A minibinder against a DUF362 domain-containing protein

The target was a DUF362 domain-containing protein from a Candidatus Bathyarchaeota archaeon.

Target sequence: MDEATVAIIKGDNPVNMVIEALEMIKADGTFRADERILVKPNYIDASHPSTGVTTDARVVEGIVKFLKEKGLNNIVIGEGSGLSDTMRAFETAGIDKVASRWKVDLMDLNDDEYVIADVPSPLALKTVRIAKTALNSAIISVPKLKLHRMAGVTLSLKNMMGVVSPKGQIHRSLSKKIADLVSLVKPRLAVIDGIIGGEGHELAKKPVEMNLVIAGFQ

Starting binder sequence: DDEPERVLRLVEDILAAEQIARAGGKFSGSGSFLIKFREKDKDGEIIEEVIAKLFLTVKPNDDDDDDDFEFELEVTSKLVILRRRRRRRR

Folding the sequences together gives this model.
């Protein structure tokens, strides 16, 4: 009987909390040594993470540190912002500094080559345009914890919308489109940033200090 | 009032997302999860720890509204394996 482990850490040191959560689920065992790993935070816009909208850079740093300490060095941090310039969103959150400090690539997925992929049993989308880097990488999805029940469902999977184009057509029939997308590209694991969570709709900027990190396989 | 129980209720929708991902993107299915919760103080010491096993069922809502993103999550059983707390005196 297959059983999935989920680790939940509450504390005040996000980097160490992430590392502990990933150790508790033995996350390094899911990657081959030479595999390209895409760490995908949620930067739907260029809001600061203290607003509860976007991923805290310390969570991403904890992931990168964990991977490097385990000898997994083929790392890219990537996002395709839907509402802002992606590099500006990276700068606002401080992800550019994390990438520079740890010498990992930083990528705007909106500038990637896109591939049209057929959905095998479509519910709403017959084809999906997916960033080539997302198709060719093991993905760690790093969404922001959302507390409103509609926003909190499928956080890890909804975050994967950042790897498709165009983004605007995704919003209709969202649950069916999420299912179609996951049939083509599924994250290997998720690390959910609950340091400062978001209340209300996705862009409401209603922060709630939670001080949680949640990690689990997908 | 119990911090581990509050955390578990908070993350139940997140566990549904993990079940959907394990089922290949389907908004239906059942699964089991081993939940390991730790709360740390500022010095890194564990002040509370819970290990629990949850059995979950996820299925699509019957609602006809195309734009309404809903599913039902049911925790069909919960087994607490370990519970340890080191801070409180009464």

All structures and effects on binding described here were computed by a prediction model, not measured in a laboratory.

The first step made Leu10Asn + Leu15Phe in the binder's first helix, where Leu10 lay against target Leu145 and Leu15 against target Val6. The result was a predicted loss, and the starting design remained the baseline. Asn10 only grazed target Leu145 and Met210, while Phe15 kept the Val6 contact. The binder shifted, and its Ser32 lost a backbone hydrogen bond to target Ala4. A polar amide probably suited the nonpolar patch poorly, although the bulkier phenylalanine may also have contributed.

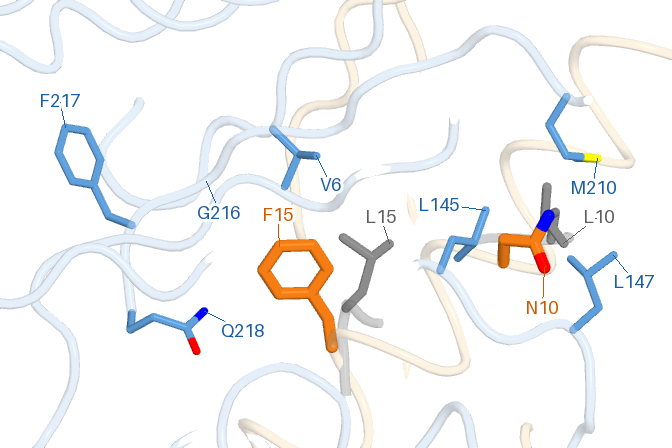
Leu10Asn + Leu15Phe near target Val6, Leu145 and Met210, with old side chains gray, new ones orange and target residues blue. Each close-up shows one of several predicted models, with close polar atoms joined by dashes; the text follows the consensus of the predictions, so the two can differ.

Glu3Thr replaced a residue in the same helix that rested on target Lys10 and formed a salt bridge with it. Predicted binding was essentially unchanged, and the baseline stood. Threonine still touched the lysine but had no charge to pair with it, which suggested that this salt bridge contributed little.

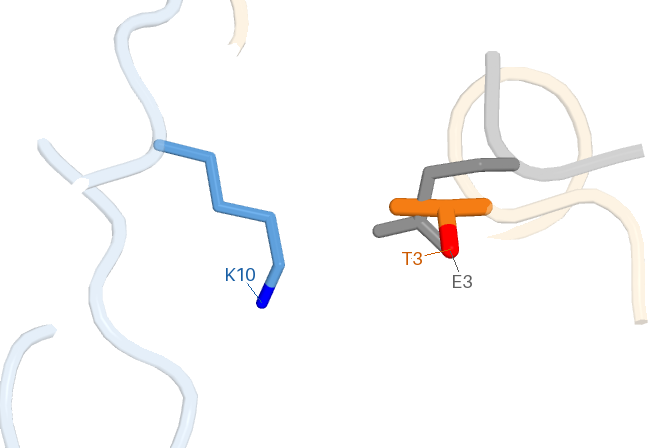
Glu3Thr beside target Lys10.

Val7Ile + Gly31Lys altered both the helix and the binder's first strand. Val7 sat against target Ile8 and Leu212, whereas Gly31 had no steady partner. The pair gave a predicted gain and became the baseline. In a shifted pose, Ile7 retained both nonpolar contacts and Lys31 brushed target Ala4. Isoleucine's extra carbon may have filled the space better, and lysine may have favored a strand more than flexible glycine did, but neither change was tested alone.

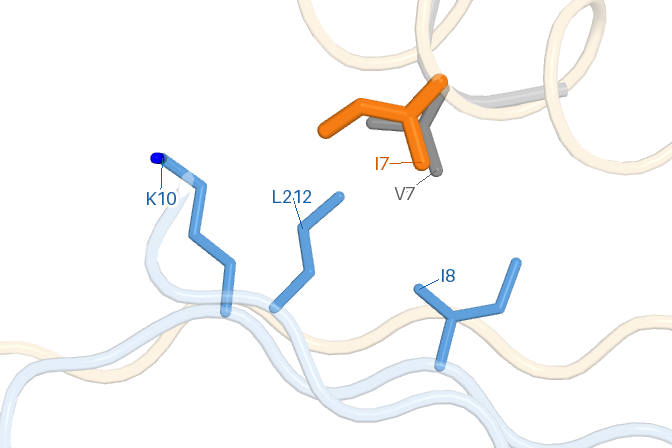
Val7Ile with target Ile8, Lys10 and Leu212.

Next came Glu18Tyr + Asp66Asn. In the baseline, helix residue Glu18 touched target Leu157 and hydrogen-bonded to target Gln218, while Asp66, in a binder loop, made a backbone hydrogen bond with target Ser173. A large predicted loss followed, and both changes were dropped. The binder moved, Tyr18 lay against Gln218 without the hydrogen bond, and Asn66 had no stable contact. The bulky ring or the loosened loop could have been responsible, and a new salt bridge from binder Lys31 to target Asp2 did not compensate.

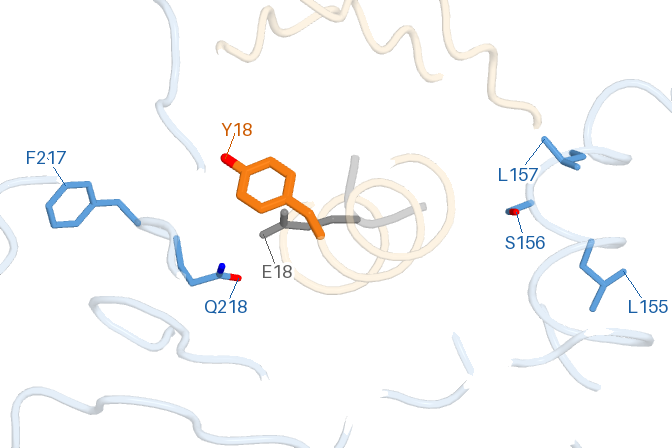
Glu18Tyr among target Ser156, Leu157 and Gln218.

Glu3Ile + Asp66Leu put nonpolar side chains in place of the binder acids that engaged target Lys10 and Ser173. This step produced a large predicted loss and was not kept. Neither new residue held a contact, the pose changed, and binder Leu15 left target Val6. Because threonine had been tolerated at position 3, removal of that salt bridge alone seemed an unlikely explanation. Isoleucine itself, the loop change or their combination may have unsettled the binder.

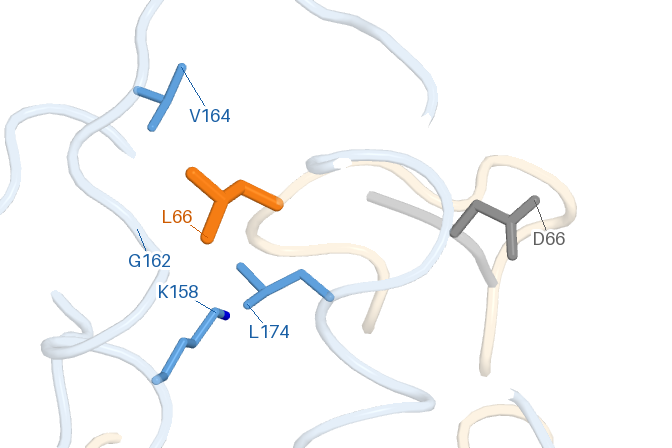
Asp66Leu near target Lys158, Val164 and Leu174, with the old binder laid onto the new pose.

In Ile14Val + Asp66Asn, the same loop position was changed together with a helix residue that rested on target Ile192. The model returned a predicted loss, so the baseline stayed. Val14 made only glancing contact with target Ile214, and Asn66 again lacked the Ser173 bond. As the binder shifted, its Ile7 came away from target Leu212 and its Leu10 from target Leu147, while its Asp64 and Asp65 formed salt bridges with target Lys176 and Arg172. These charge pairs apparently could not replace the helix packing, though the cause could not be assigned to either change.

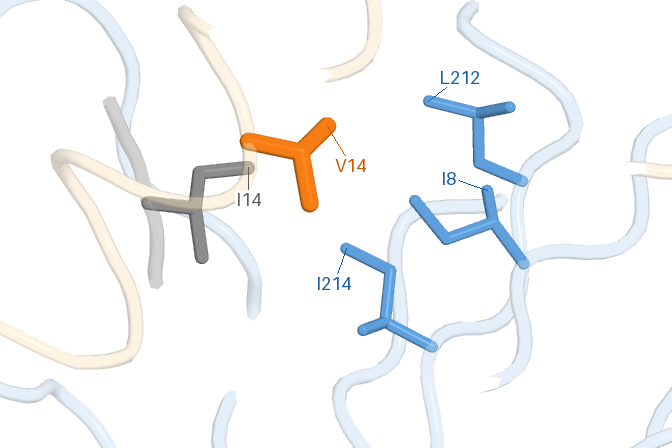
Ile14Val near target Ile8, Leu212 and Ile214, with the old binder laid onto the new pose.

Glu18Ser + Lys40Pro removed the glutamate that met target Leu157 and Gln218, along with a strand lysine that formed a backbone hydrogen bond with target Lys10 and a salt bridge with target Glu20. There was no appreciable predicted difference, and neither change was retained. Ser18 had no lasting contact, and Pro40, which lacks a backbone amide hydrogen, only skimmed target Ile9, Lys10 and Glu20. Both sets of original contacts therefore seemed dispensable, perhaps in the case of position 40 because it lay at the end of the paired strands.

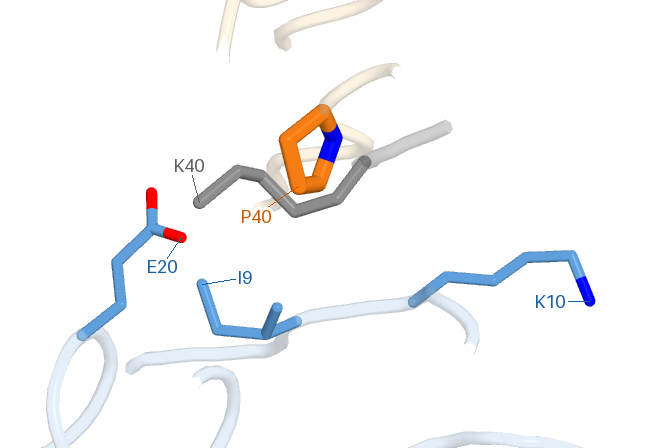
Lys40Pro beside target Ile9, Lys10 and Glu20.

Glu39Ile changed a residue of the binder's first strand that lay against target Lys10. It brought a predicted gain and was carried into the baseline. Ile39 touched the same lysine, while binder Ile7 lost contact with target Ile8 and binder Phe37 with Lys10, so the contacts alone did not explain the result. Isoleucine, branched at its beta carbon, favors strands and may have steadied this one while resting on the lysine's hydrocarbon stem.

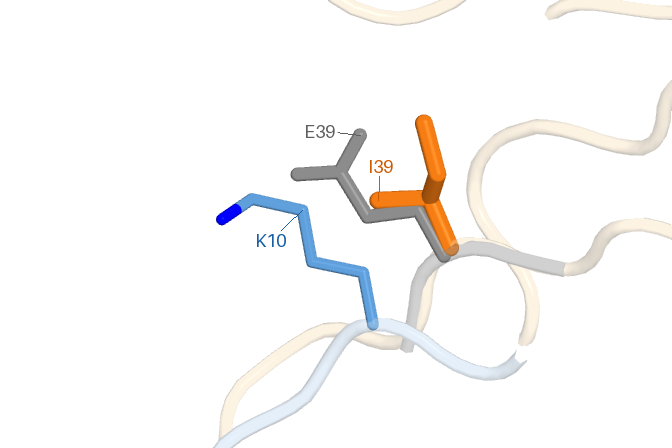
Glu39Ile against target Lys10.

Ala21Leu enlarged a helix residue that lightly touched target Gly152, Thr154, Leu157 and Ala179. Predicted binding held level, and alanine stayed. Leucine reached target Ile178, so there appeared to be room here but little reward for filling it.

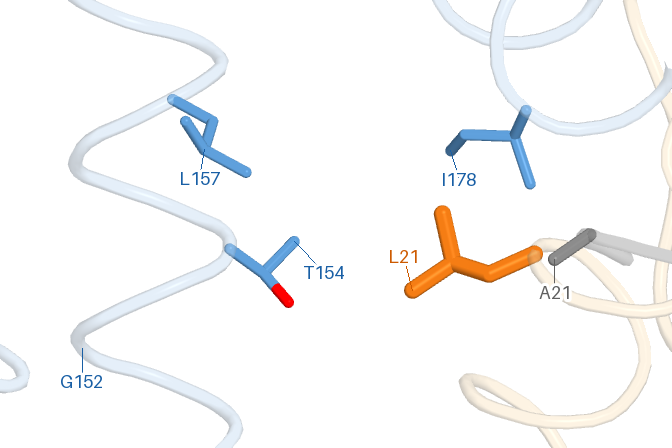
Ala21Leu among target Gly152, Thr154, Leu157 and Ile178.

Val11Thr altered a helix residue nestled against target Ile8 and Ile214. It caused a large predicted loss and was discarded. The model could no longer place the binder with confidence, so no new contacts could be described. Threonine has nearly the shape of valine, with a hydroxyl in place of a methyl group, and burying that polar group against the isoleucines was probably costly.

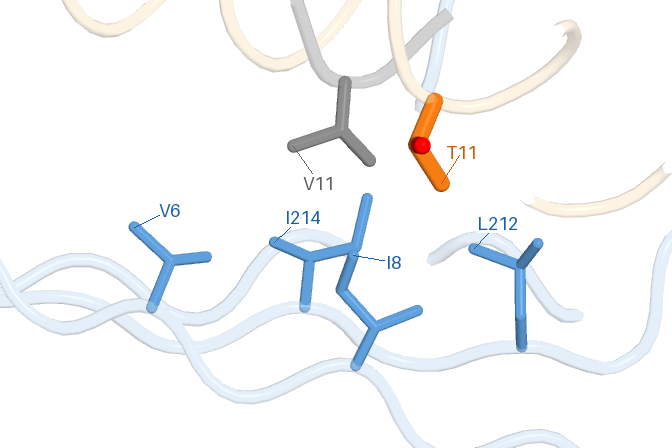
Val11Thr with target Val6, Ile8, Leu212 and Ile214.

Asp66Phe was made alone, at a loop position that had no steady target contact in the current baseline. The predicted effect was negligible, and the change was not adopted. Phe66 found no partner either, and binder Phe71 parted from target Lys176. Aspartate was evidently not required here, which cautioned against blaming it alone for the earlier paired losses, although those arose in a baseline where it still bonded to target Ser173.

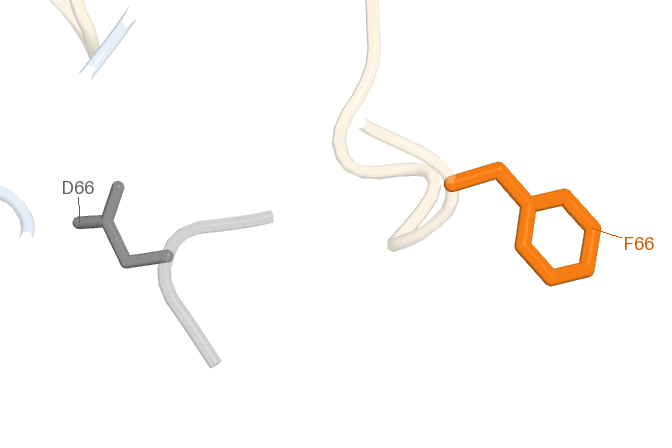
Asp66Phe, with the old binder laid onto the new pose and no target residue close enough to be drawn.

Val11Tyr placed an aromatic ring where the binder's valine met target Ile8 and Ile214. A large predicted loss left the baseline in place. Tyr11 touched both isoleucines and also target Val6, but binder Leu10 lost target Leu145 and binder Leu15 lost Val6. The ring probably crowded its neighbors off the surface. Taken with the threonine result, this suggested a site that needed a side chain both compact and nonpolar.

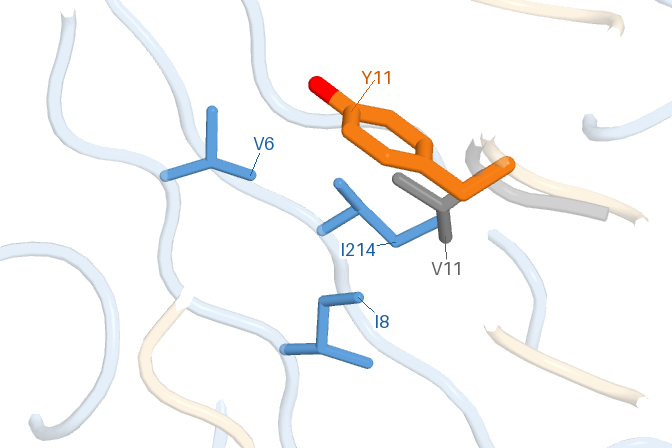
Val11Tyr against target Val6, Ile8 and Ile214.

Leu15Val + Glu70Asp shortened a helix residue lying on target Val6 and a loop residue that grazed target Ser173 and Lys176. The prediction scarcely moved, and the baseline was kept. Val15 retained a light touch on Val6, and Asp70 brushed target Ser175. Close packing at position 15 thus seemed less important than the fit at position 11.

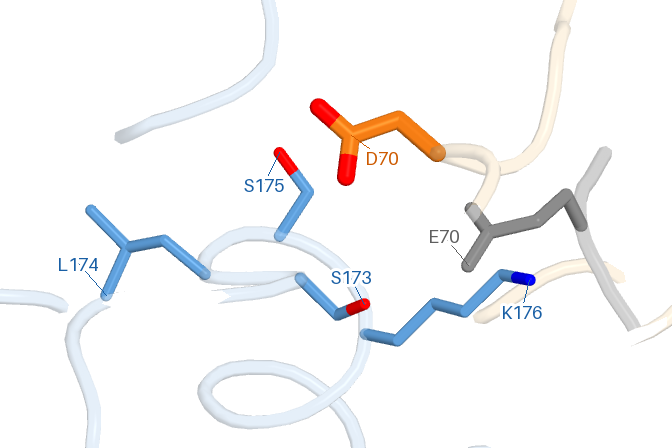
Glu70Asp near target Ser173, Ser175 and Lys176, with the old binder laid onto the new pose.

Lys40Arg exchanged the strand lysine that touched target Ile9 and Glu20, paired its charge with Glu20 and bonded to the backbone of target Lys10. Neither a predicted gain nor a loss emerged, and lysine remained. Arginine preserved the salt bridge and backbone bond but gave up the packing. As with proline, the position appeared forgiving.

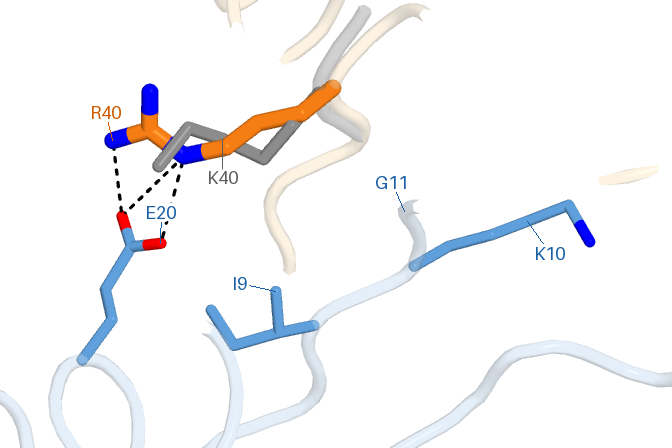
Lys40Arg with target Ile9, Lys10, Gly11 and Glu20.

Asp13Arg + Arg38Lys involved a helix residue with no steady contact and a strand residue with an extensive role. Arg38 bonded to the backbone of target Ile8 and Lys10, lay on target Ile9 and Met24, and formed a salt bridge with target Glu20. The step was predicted to be neutral and was not carried forward. Arg13 remained unengaged, and Lys38 reproduced the arginine's contacts, presumably because it also offered a long stem and a positive tip.

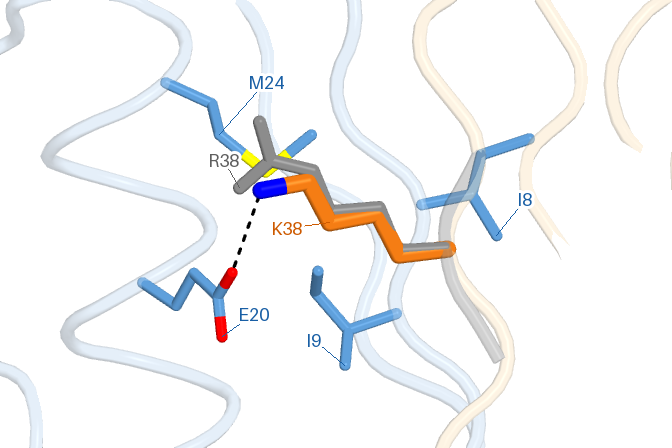
Arg38Lys among target Ile8, Ile9, Glu20 and Met24.

Ser32Asn + Leu34Lys changed the early part of the binder's first strand. Ser32 touched target Met1 and hydrogen-bonded to the backbone of target Asp2 and Ala4, while Leu34 lay on target Glu3 and bonded to the backbone of target Ala4 and Val6. The outcome was a predicted loss, and the pair was set aside. Asn32 kept the Ala4 bond and touched Met1 and Glu3, but no longer bonded to Asp2. Lys34 preserved the leucine's contacts without forming a salt bridge to Glu3. The end of the strand may have frayed, although the effects of the two changes could not be separated.

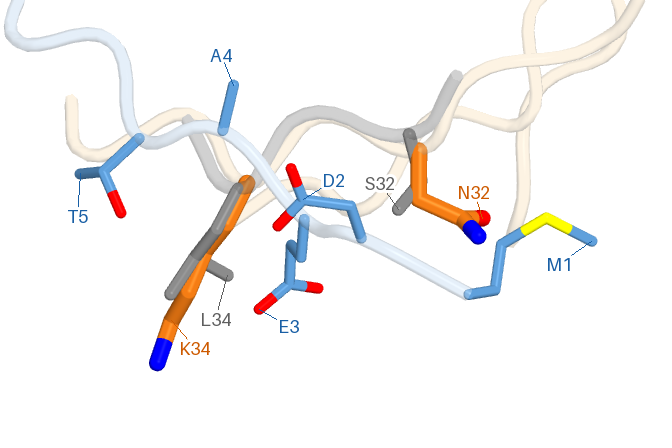
Ser32Asn + Leu34Lys along target Met1, Asp2, Glu3, Ala4 and Thr5.

The best design carried Val7Ile + Gly31Lys + Glu39Ile. It showed a predicted gain over the start and a confidently modelled interface, in which binder Lys31 formed a salt bridge with target Asp2.

Final binder sequence: DDEPERILRLVEDILAAEQIARAGGKFSGSKSFLIKFRIKDKDGEIIEEVIAKLFLTVKPNDDDDDDDFEFELEVTSKLVILRRRRRRRR

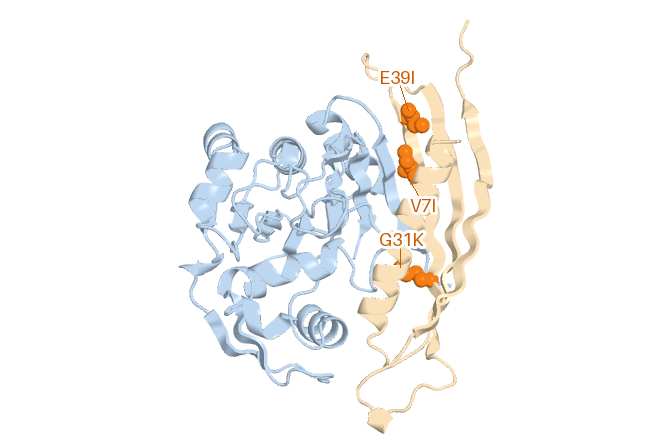
The final complex, with the target pale blue, the binder pale orange and side chains that differ from the start shown as orange spheres.

The predictions favored a binder that laid a strand along target residues 2 to 10 and set a helix on the adjoining nonpolar surface. Binder positions 32, 34, 36, 38 and 40 supplied the backbone hydrogen bonds. Serine at 32 and leucine at 34 were preferred to the asparagine and lysine tried together, either arginine or lysine served at 38 opposite target Glu20, and isoleucine was favored over glutamate at 39. Lysine at 31 and isoleucine at 7 were supported only as a pair.

On the helix, the clearest predicted requirement was a compact, nonpolar residue at position 11, with valine fitting against target Ile8 and Ile214. Leucine at 10 and isoleucine at 14 also seemed worth keeping, though that evidence came from paired changes. Positions 3, 13, 15, 18, 21, 40, 66 and 70 each tolerated at least one replacement, but some others at 3, 15, 18 and 66 accompanied predicted losses. The predictions argued against polar or bulky groups at position 11, against loosening the strand's bonds to target Asp2, and against trading helix packing for salt bridges in the loop.